# Reading a minibinder interface, substitution by substitution

The target is the outer-membrane lipoprotein carrier protein from Acetobacter.

Target sequence: MVWSGMLSLAGCAGTKKPSDAGRQVQINRVEQYLRTVHLNAVPFTQLWPDGATGMGQLTYSPGYLYLFYQDPPGTELKARGLHAVYKDGQNGSETSMGLAHNPLGLLMGNPIVLSGAVMVTDVRQQPGVLQISLARAANPSQGLVTLTFADSNNTLSLSDIHVTDERRRTLEVHLLQQG

Starting minibinder: MSPRLRRLLRRFQAVLDRHDIEIDDADRREYKRRIARLTDKQFDFLLRMIAHFPKSWREMFARRREERRRAQ

Co-folded model of the target and the binder:
Amino acid sequence: MVWSGMLSLAGCAGTKKPSDAGRQVQINRVEQYLRTVHLNAVPFTQLWPDGATGMGQLTYSPGYLYLFYQDPPGTELKARGLHAVYKDGQNGSETSMGLAHNPLGLLMGNPIVLSGAVMVTDVRQQPGVLQISLARAANPSQGLVTLTFADSNNTLSLSDIHVTDERRRTLEVHLLQQG
Amino acid sequence: MSPRLRRLLRRFQAVLDRHDIEIDDADRREYKRRIARLTDKQFDFLLRMIAHFPKSWREMFARRREERRRAQ
Repeated sequence: MVWSGMLSLAGCAGTKKPSDAGRQVQINRVEQYLRTVHLNAVPFTQLWPDGATGMGQLTYSPGYLYLFYQDPPGTELKARGLHAVYKDGQNGSETSMGLAHNPLGLLMGNPIVLSGAVMVTDVRQQPGVLQISLARAANPSQGLVTLTFADSNNTLSLSDIHVTDERRRTLEVHLLQQG
Repeated sequence: MSPRLRRLLRRFQAVLDRHDIEIDDADRREYKRRIARLTDKQFDFLLRMIAHFPKSWREMFARRREERRRAQ
């Protein structure tokens, strides 16, 4: 199983909190990354809290997220701003949903801003890895998004997206990118 | 109604109840039709999407009800 071989930080052993000044530097780096990145059909695997898996390609740019699923076949999630459409590939049905009360909405800013309405709850580092956790400042209990980056030669590359819901169940998305 | 479809609809309703999601009769009929055509894997994925993003699904069903009310 290859989906878990990427830069996942199991258990957080060996990670360190940066100083306050170092913390803000890392937040600024992530903010700039998210404002400028174009992920184009990047292969991903997905792990649900119950152990089930999925796979497909992920596209992301500021204000836009597209998950195309090869498993289950033909399923899609397309989000623009705080509006998403879920498509069932078997019958072609489309269902619109809002992301305002969904942790994935934290990634949908254009420009994204990691302050004010978005609260950075944690920043962790180890050699070659940066991890940052985000919540909605007005209601942090709605959920958490944790992003894990490969960090080589002062260049970030997104490797993992973990979405934790209000019941503390975590959806894991593992991207297959080269650093 | 087949025994398989009956079981799937019970599981679907259980997830809706667990997350306090109300649907009207029109959506109940629509989702019965959709669920009847899903593979077991696709049905399980539908339930996972609802269970992980319950507020989004609740809002979607509420919007569909309101749109039906306005069309009458």

All structures and effects on binding described here are computed predictions, not measurements.

## The binder's third and fourth helices

Round 1. With the starting design as the reference, what does R48E do?

Result: It is strongly disfavored by the calculation. Binder Arg48, in helix 3, lies against target Trp48 and Ala52 and forms a salt bridge with Asp50. The variant cannot be placed reliably, plausibly because glutamate turns that attraction into repulsion.

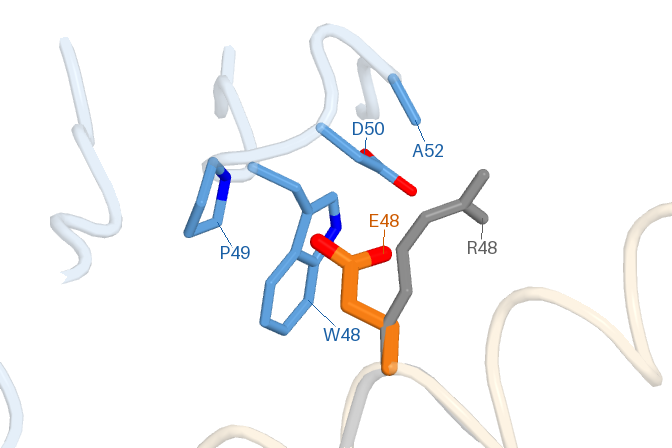
R48E overlaid on the reference pose, with the old side chain gray, the new one orange, and target Trp48, Pro49, Asp50 and Ala52 blue. These views use one predicted model apiece and draw its polar contacts as dashes; the text counts only contacts that most of the models share.

Round 2. How does S56N, in helix 4, fare?

Result: The calculation heavily disfavors it. Binder Ser56 touches target Met97 and hydrogen-bonds to Asn102 and the Gly98 backbone. No dependable complex emerges with asparagine, which is also polar but may be too bulky here.

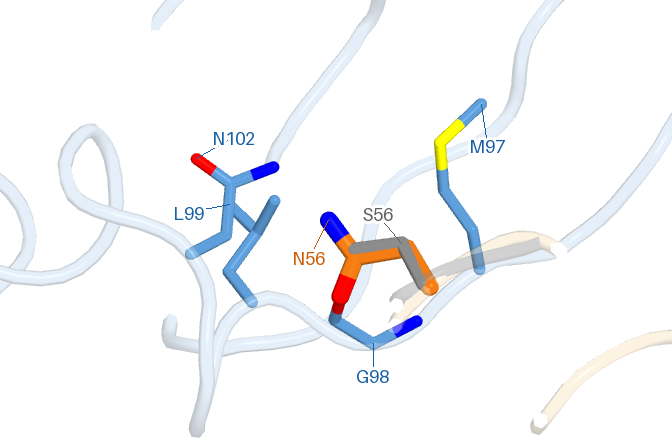
S56N superimposed on the reference pose beside target Met97, Gly98 and Asn102.

Round 3. What follows from F45V, in helix 3?

Result: Valine is sharply disfavored. Binder Phe45 nestles among target Trp48, Tyr69, Pro72, Thr75 and Tyr86. The variant's position is uncertain, but a short, branched side chain probably cannot span this largely aromatic patch.

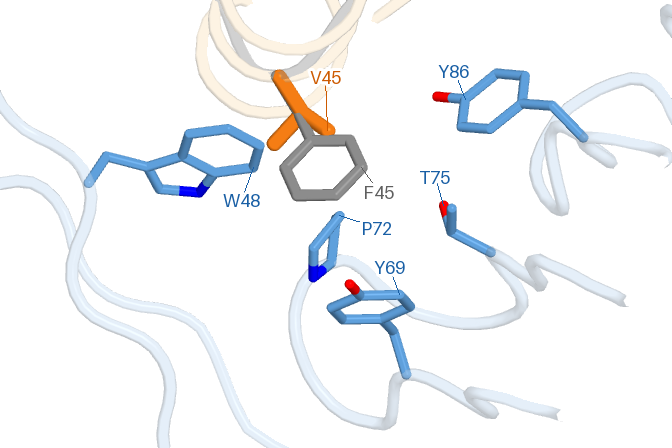
F45V in the reference pose, with target Trp48, Tyr69, Pro72, Thr75 and Tyr86.

Round 4. What about F45A?

Result: This substitution is also strongly disfavored. Alanine suits a helix, but removing the ring would leave the same patch uncovered, which may explain why no convincing binding mode appears.

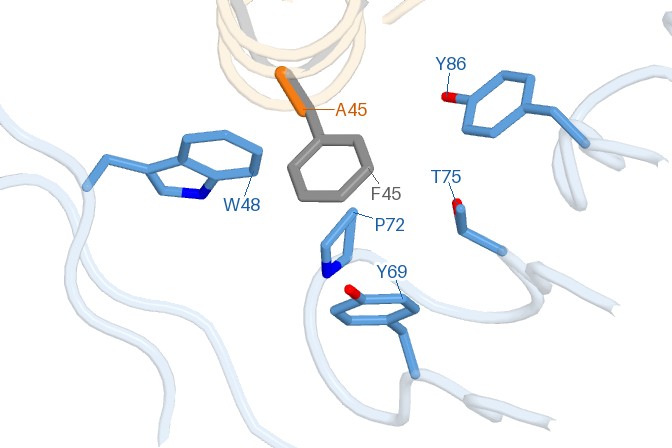
F45A laid over the reference pose near target Trp48, Tyr69 and Tyr86.

Round 5. And F45S?

Result: Serine is disfavored by a wide margin, again without a trustworthy pose. Small replacements lose whether polar or nonpolar, suggesting that the patch needs a large hydrophobic surface.

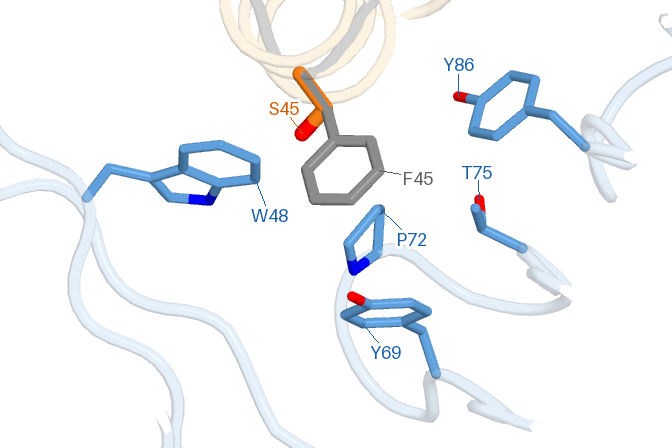
F45S mapped onto the reference pose among target Tyr69, Pro72, Thr75 and Tyr86.

## The loop after helix 3 and the flanking contacts

Round 6. How does F53W compare with the reference?

Result: The calculation strongly disfavors it. Binder Phe53, in the loop, rests on target Asn102 and Leu104. The larger indole may not fit, though the variant's placement is too uncertain to show a clash.

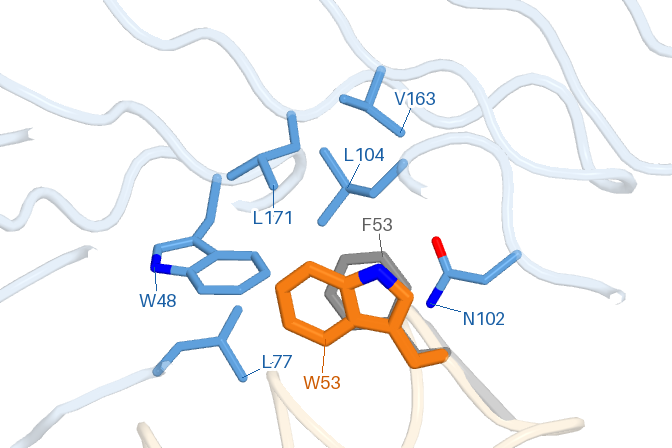
F53W overlaid on the reference pose, with target Asn102, Leu104, Val163 and Leu171.

Round 7. What is the effect of Y31F+M60A?

Result: The pair is heavily disfavored and yields no reliable complex. In the reference, target Thr95 hydrogen-bonds with binder Tyr31 in helix 2 and touches binder Met60 in helix 4. Phenylalanine lacks the hydroxyl and alanine has less reach, but this round cannot separate their effects.

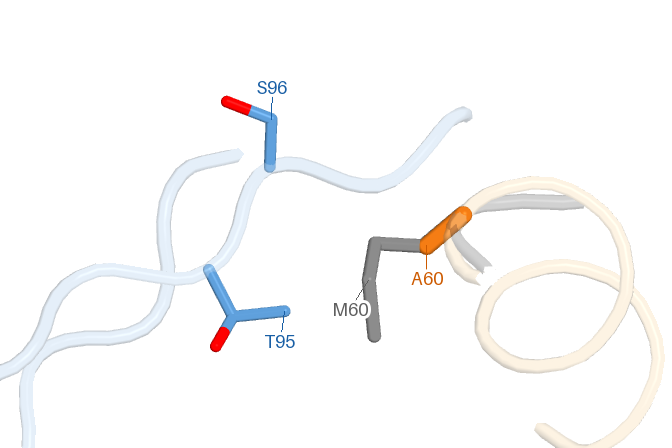
M60A superimposed on the reference pose beside target Thr95 and Ser96.

Round 8. Where does H19N+F53S land?

Result: It is strongly disfavored, with no settled pose. Binder His19, in helix 1, only grazes target Arg167 and Arg169. Losing the binder's Phe53 ring from target Asn102 and Leu104 seems the likelier cause, although neither substitution is tested alone.

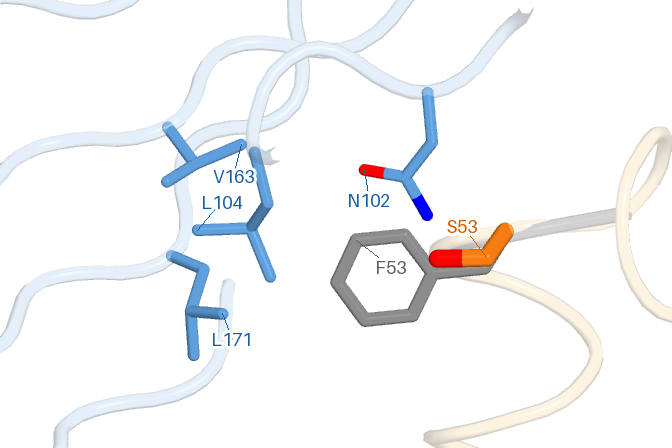
F53S in the reference pose, near target Asn102, Leu104, Val163 and Leu171.

## Around target Arg167 and Met97

Round 9. What happens with R18E+H52F?

Result: The pair is strongly favored by the calculation and becomes the reference. In helix 1, binder Arg18 makes a backbone hydrogen bond to target Arg167 but brings two positive charges together. Glu18 forms a salt bridge instead.

In helix 3, binder Phe52 gives up histidine's hydrogen bond to the target Val163 backbone. It keeps contact with target Trp48, Asp165 and Leu171 and adds packing against Pro49, Val163, Arg169 and Thr170. Elsewhere, binder Leu46 meets target Tyr86, while binder Gln42 stops packing against target Gln90. Charge pairing, broader packing or both could explain the gain.

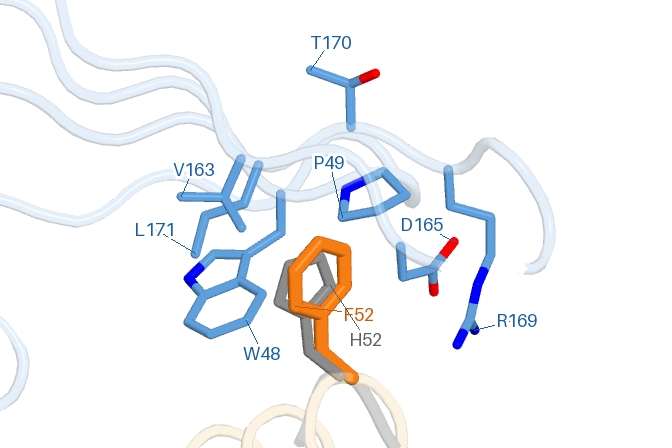
H52F among target Trp48, Pro49, Val163, Asp165 and Leu171.

Round 10. How does M60A alone fare on this reference?

Result: The calculation favors it, and it is carried forward. Binder Met60 leans on target Thr95, whereas Ala60 meets target Met97, and binder Arg37 gains a hydrogen bond to target Ser93. The smaller side chain may let helix 4 settle more comfortably. This casts suspicion on Y31F in round 7, although the background differs.

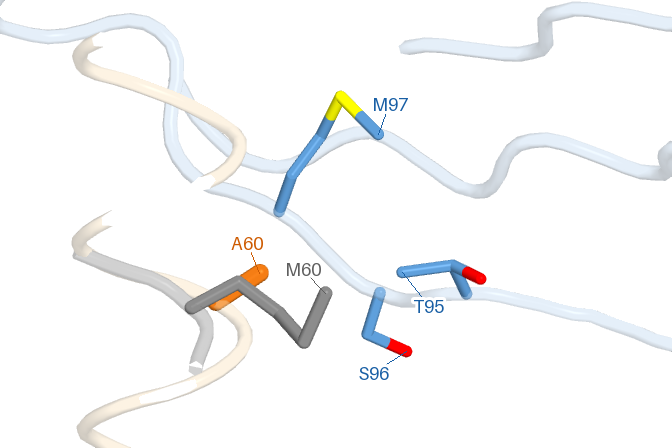
M60A beside target Thr95, Ser96 and Met97.

## Around target Trp48, and along binder helix 4

Round 11. What does R48N do?

Result: The calculation is essentially indifferent, so the reference stays. Binder Asn48 still touches target Trp48, loses Ala52 and trades the Asp50 salt bridge for a hydrogen bond. Other contacts shift both ways: binder Met49 gains target Met97, for example, while binder Leu46 loses target Tyr86. A neutral polar partner for target Asp50 appears sufficient.

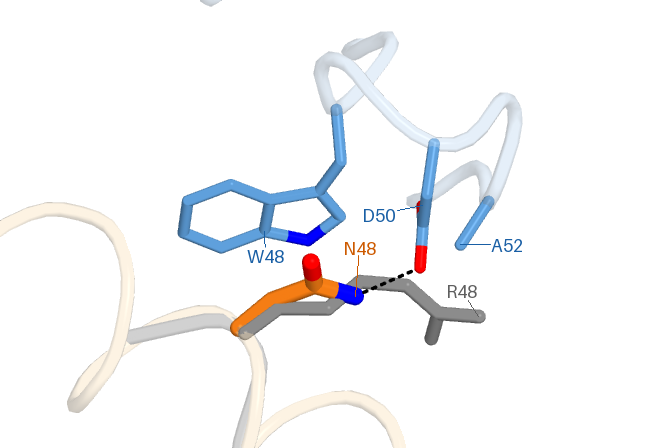
R48N with target Trp48, Asp50 and Ala52.

Round 12. How does F52M+W57F compare?

Result: It is disfavored and is not kept. Binder Met52 retains most of phenylalanine's contacts, exchanging target Arg169 for Thr164. In helix 4, binder Trp57 spans target Tyr86, Thr95 and Met97, but Phe57 reaches only Met97. Binder Arg37 also loses its bond to target Ser93. The smaller ring at position 57 is a plausible cause, though the pair alone cannot establish it.

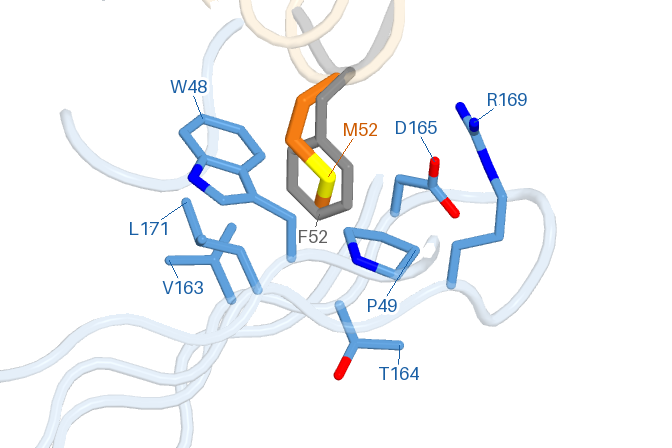
F52M near target Trp48, Thr164, Arg169 and Leu171.

Round 13. What comes of R48K+E59Q?

Result: The pair is neither favored nor disfavored, and the reference stands. Binder Lys48 preserves the salt bridge to target Asp50 and the packing against Trp48 and Ala52. In helix 4, binder Glu59 hydrogen-bonds to target His101, which Gln59 merely brushes. Binder Arg37 moves from target Ser93 to Asn91, and binder Phe53 loses target Leu104. Together these shifts seem to cost little.

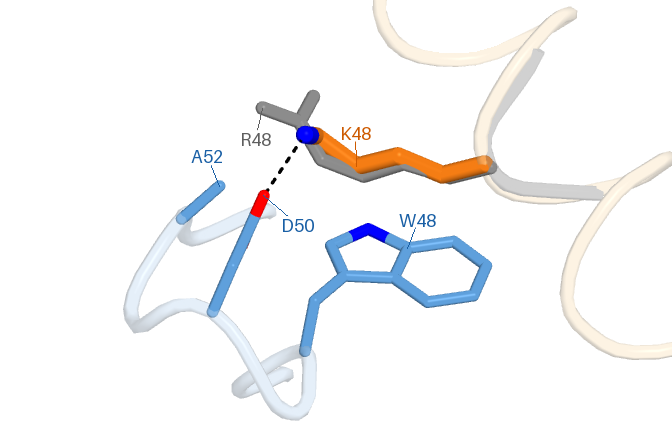
R48K beside target Trp48, Asp50 and Ala52.

Round 14. What does the reversion F52H do?

Result: It comes out about level, and Phe52 stays. Binder His52 loses packing against target Pro49 and Val163 but hydrogen-bonds to Asp165 and the Val163 backbone, which may compensate. This points to R18E as the main source of the gain in round 9, with the caveat that Ala60 is now present.

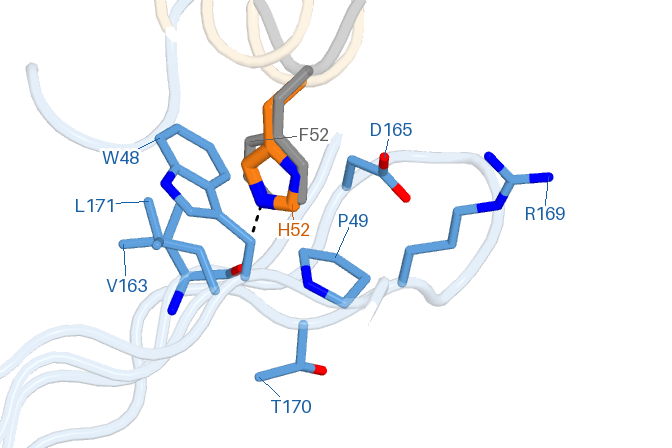
F52H among target Trp48, Val163, Asp165 and Leu171.

Round 15. How does F52M fare by itself?

Result: The calculation shows no real preference, leaving the reference unchanged. Binder Met52 covers target Trp48, Pro49, Val163, Asp165 and Leu171, gaining Thr164 while losing Arg169 and Thr170. Binder Phe53 loses target Leu171. A flexible hydrophobic chain apparently serves as well as a ring, which implicates W57F in round 12.

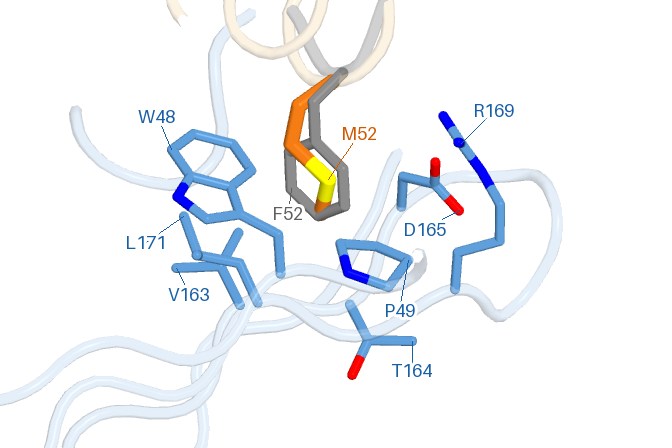
F52M with target Trp48, Pro49, Val163, Thr164 and Leu171.

## The whole interface

The best design carries R18E+H52F+M60A. The calculation strongly favors it over the start and predicts its interface with confidence.

Final sequence: MSPRLRRLLRRFQAVLDEHDIEIDDADRREYKRRIARLTDKQFDFLLRMIAFFPKSWREAFARRREERRRAQ

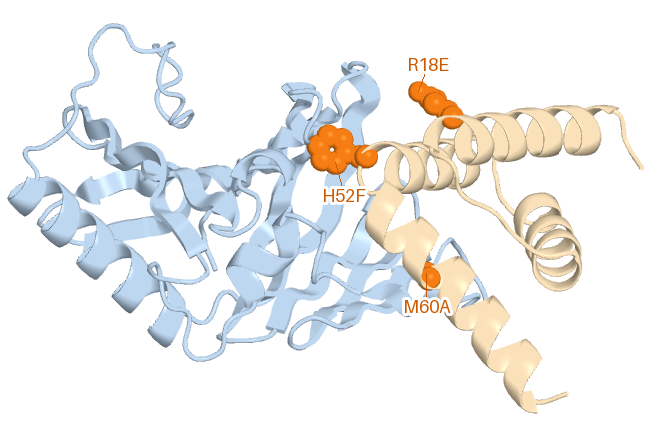
The final complex, with the target pale blue, the binder pale orange and the R18E+H52F+M60A side chains as orange spheres.

The predictions favor an aromatic core on the binder: Phe45 against target Trp48, Tyr69 and Tyr86, Phe53 against target Asn102 and Leu104, and probably Trp57 across target Tyr86, Thr95 and Met97. Beside target Met97, they prefer small binder residues, namely a hydrogen-bonding Ser56 and Ala60.

Around that core, they appear to favor an acid at binder position 18, facing target Arg167, and a positive or neutral hydrogen-bond donor at position 48, facing target Asp50. Binder position 52 accepts phenylalanine, histidine or methionine.

The predictions argue against a binder with an acid at 48, a small residue at 45, tryptophan at 53 or asparagine at 56. Less certainly, since the evidence comes from paired substitutions, they also discourage shrinking Phe53 or Trp57 and removing the Tyr31 hydroxyl.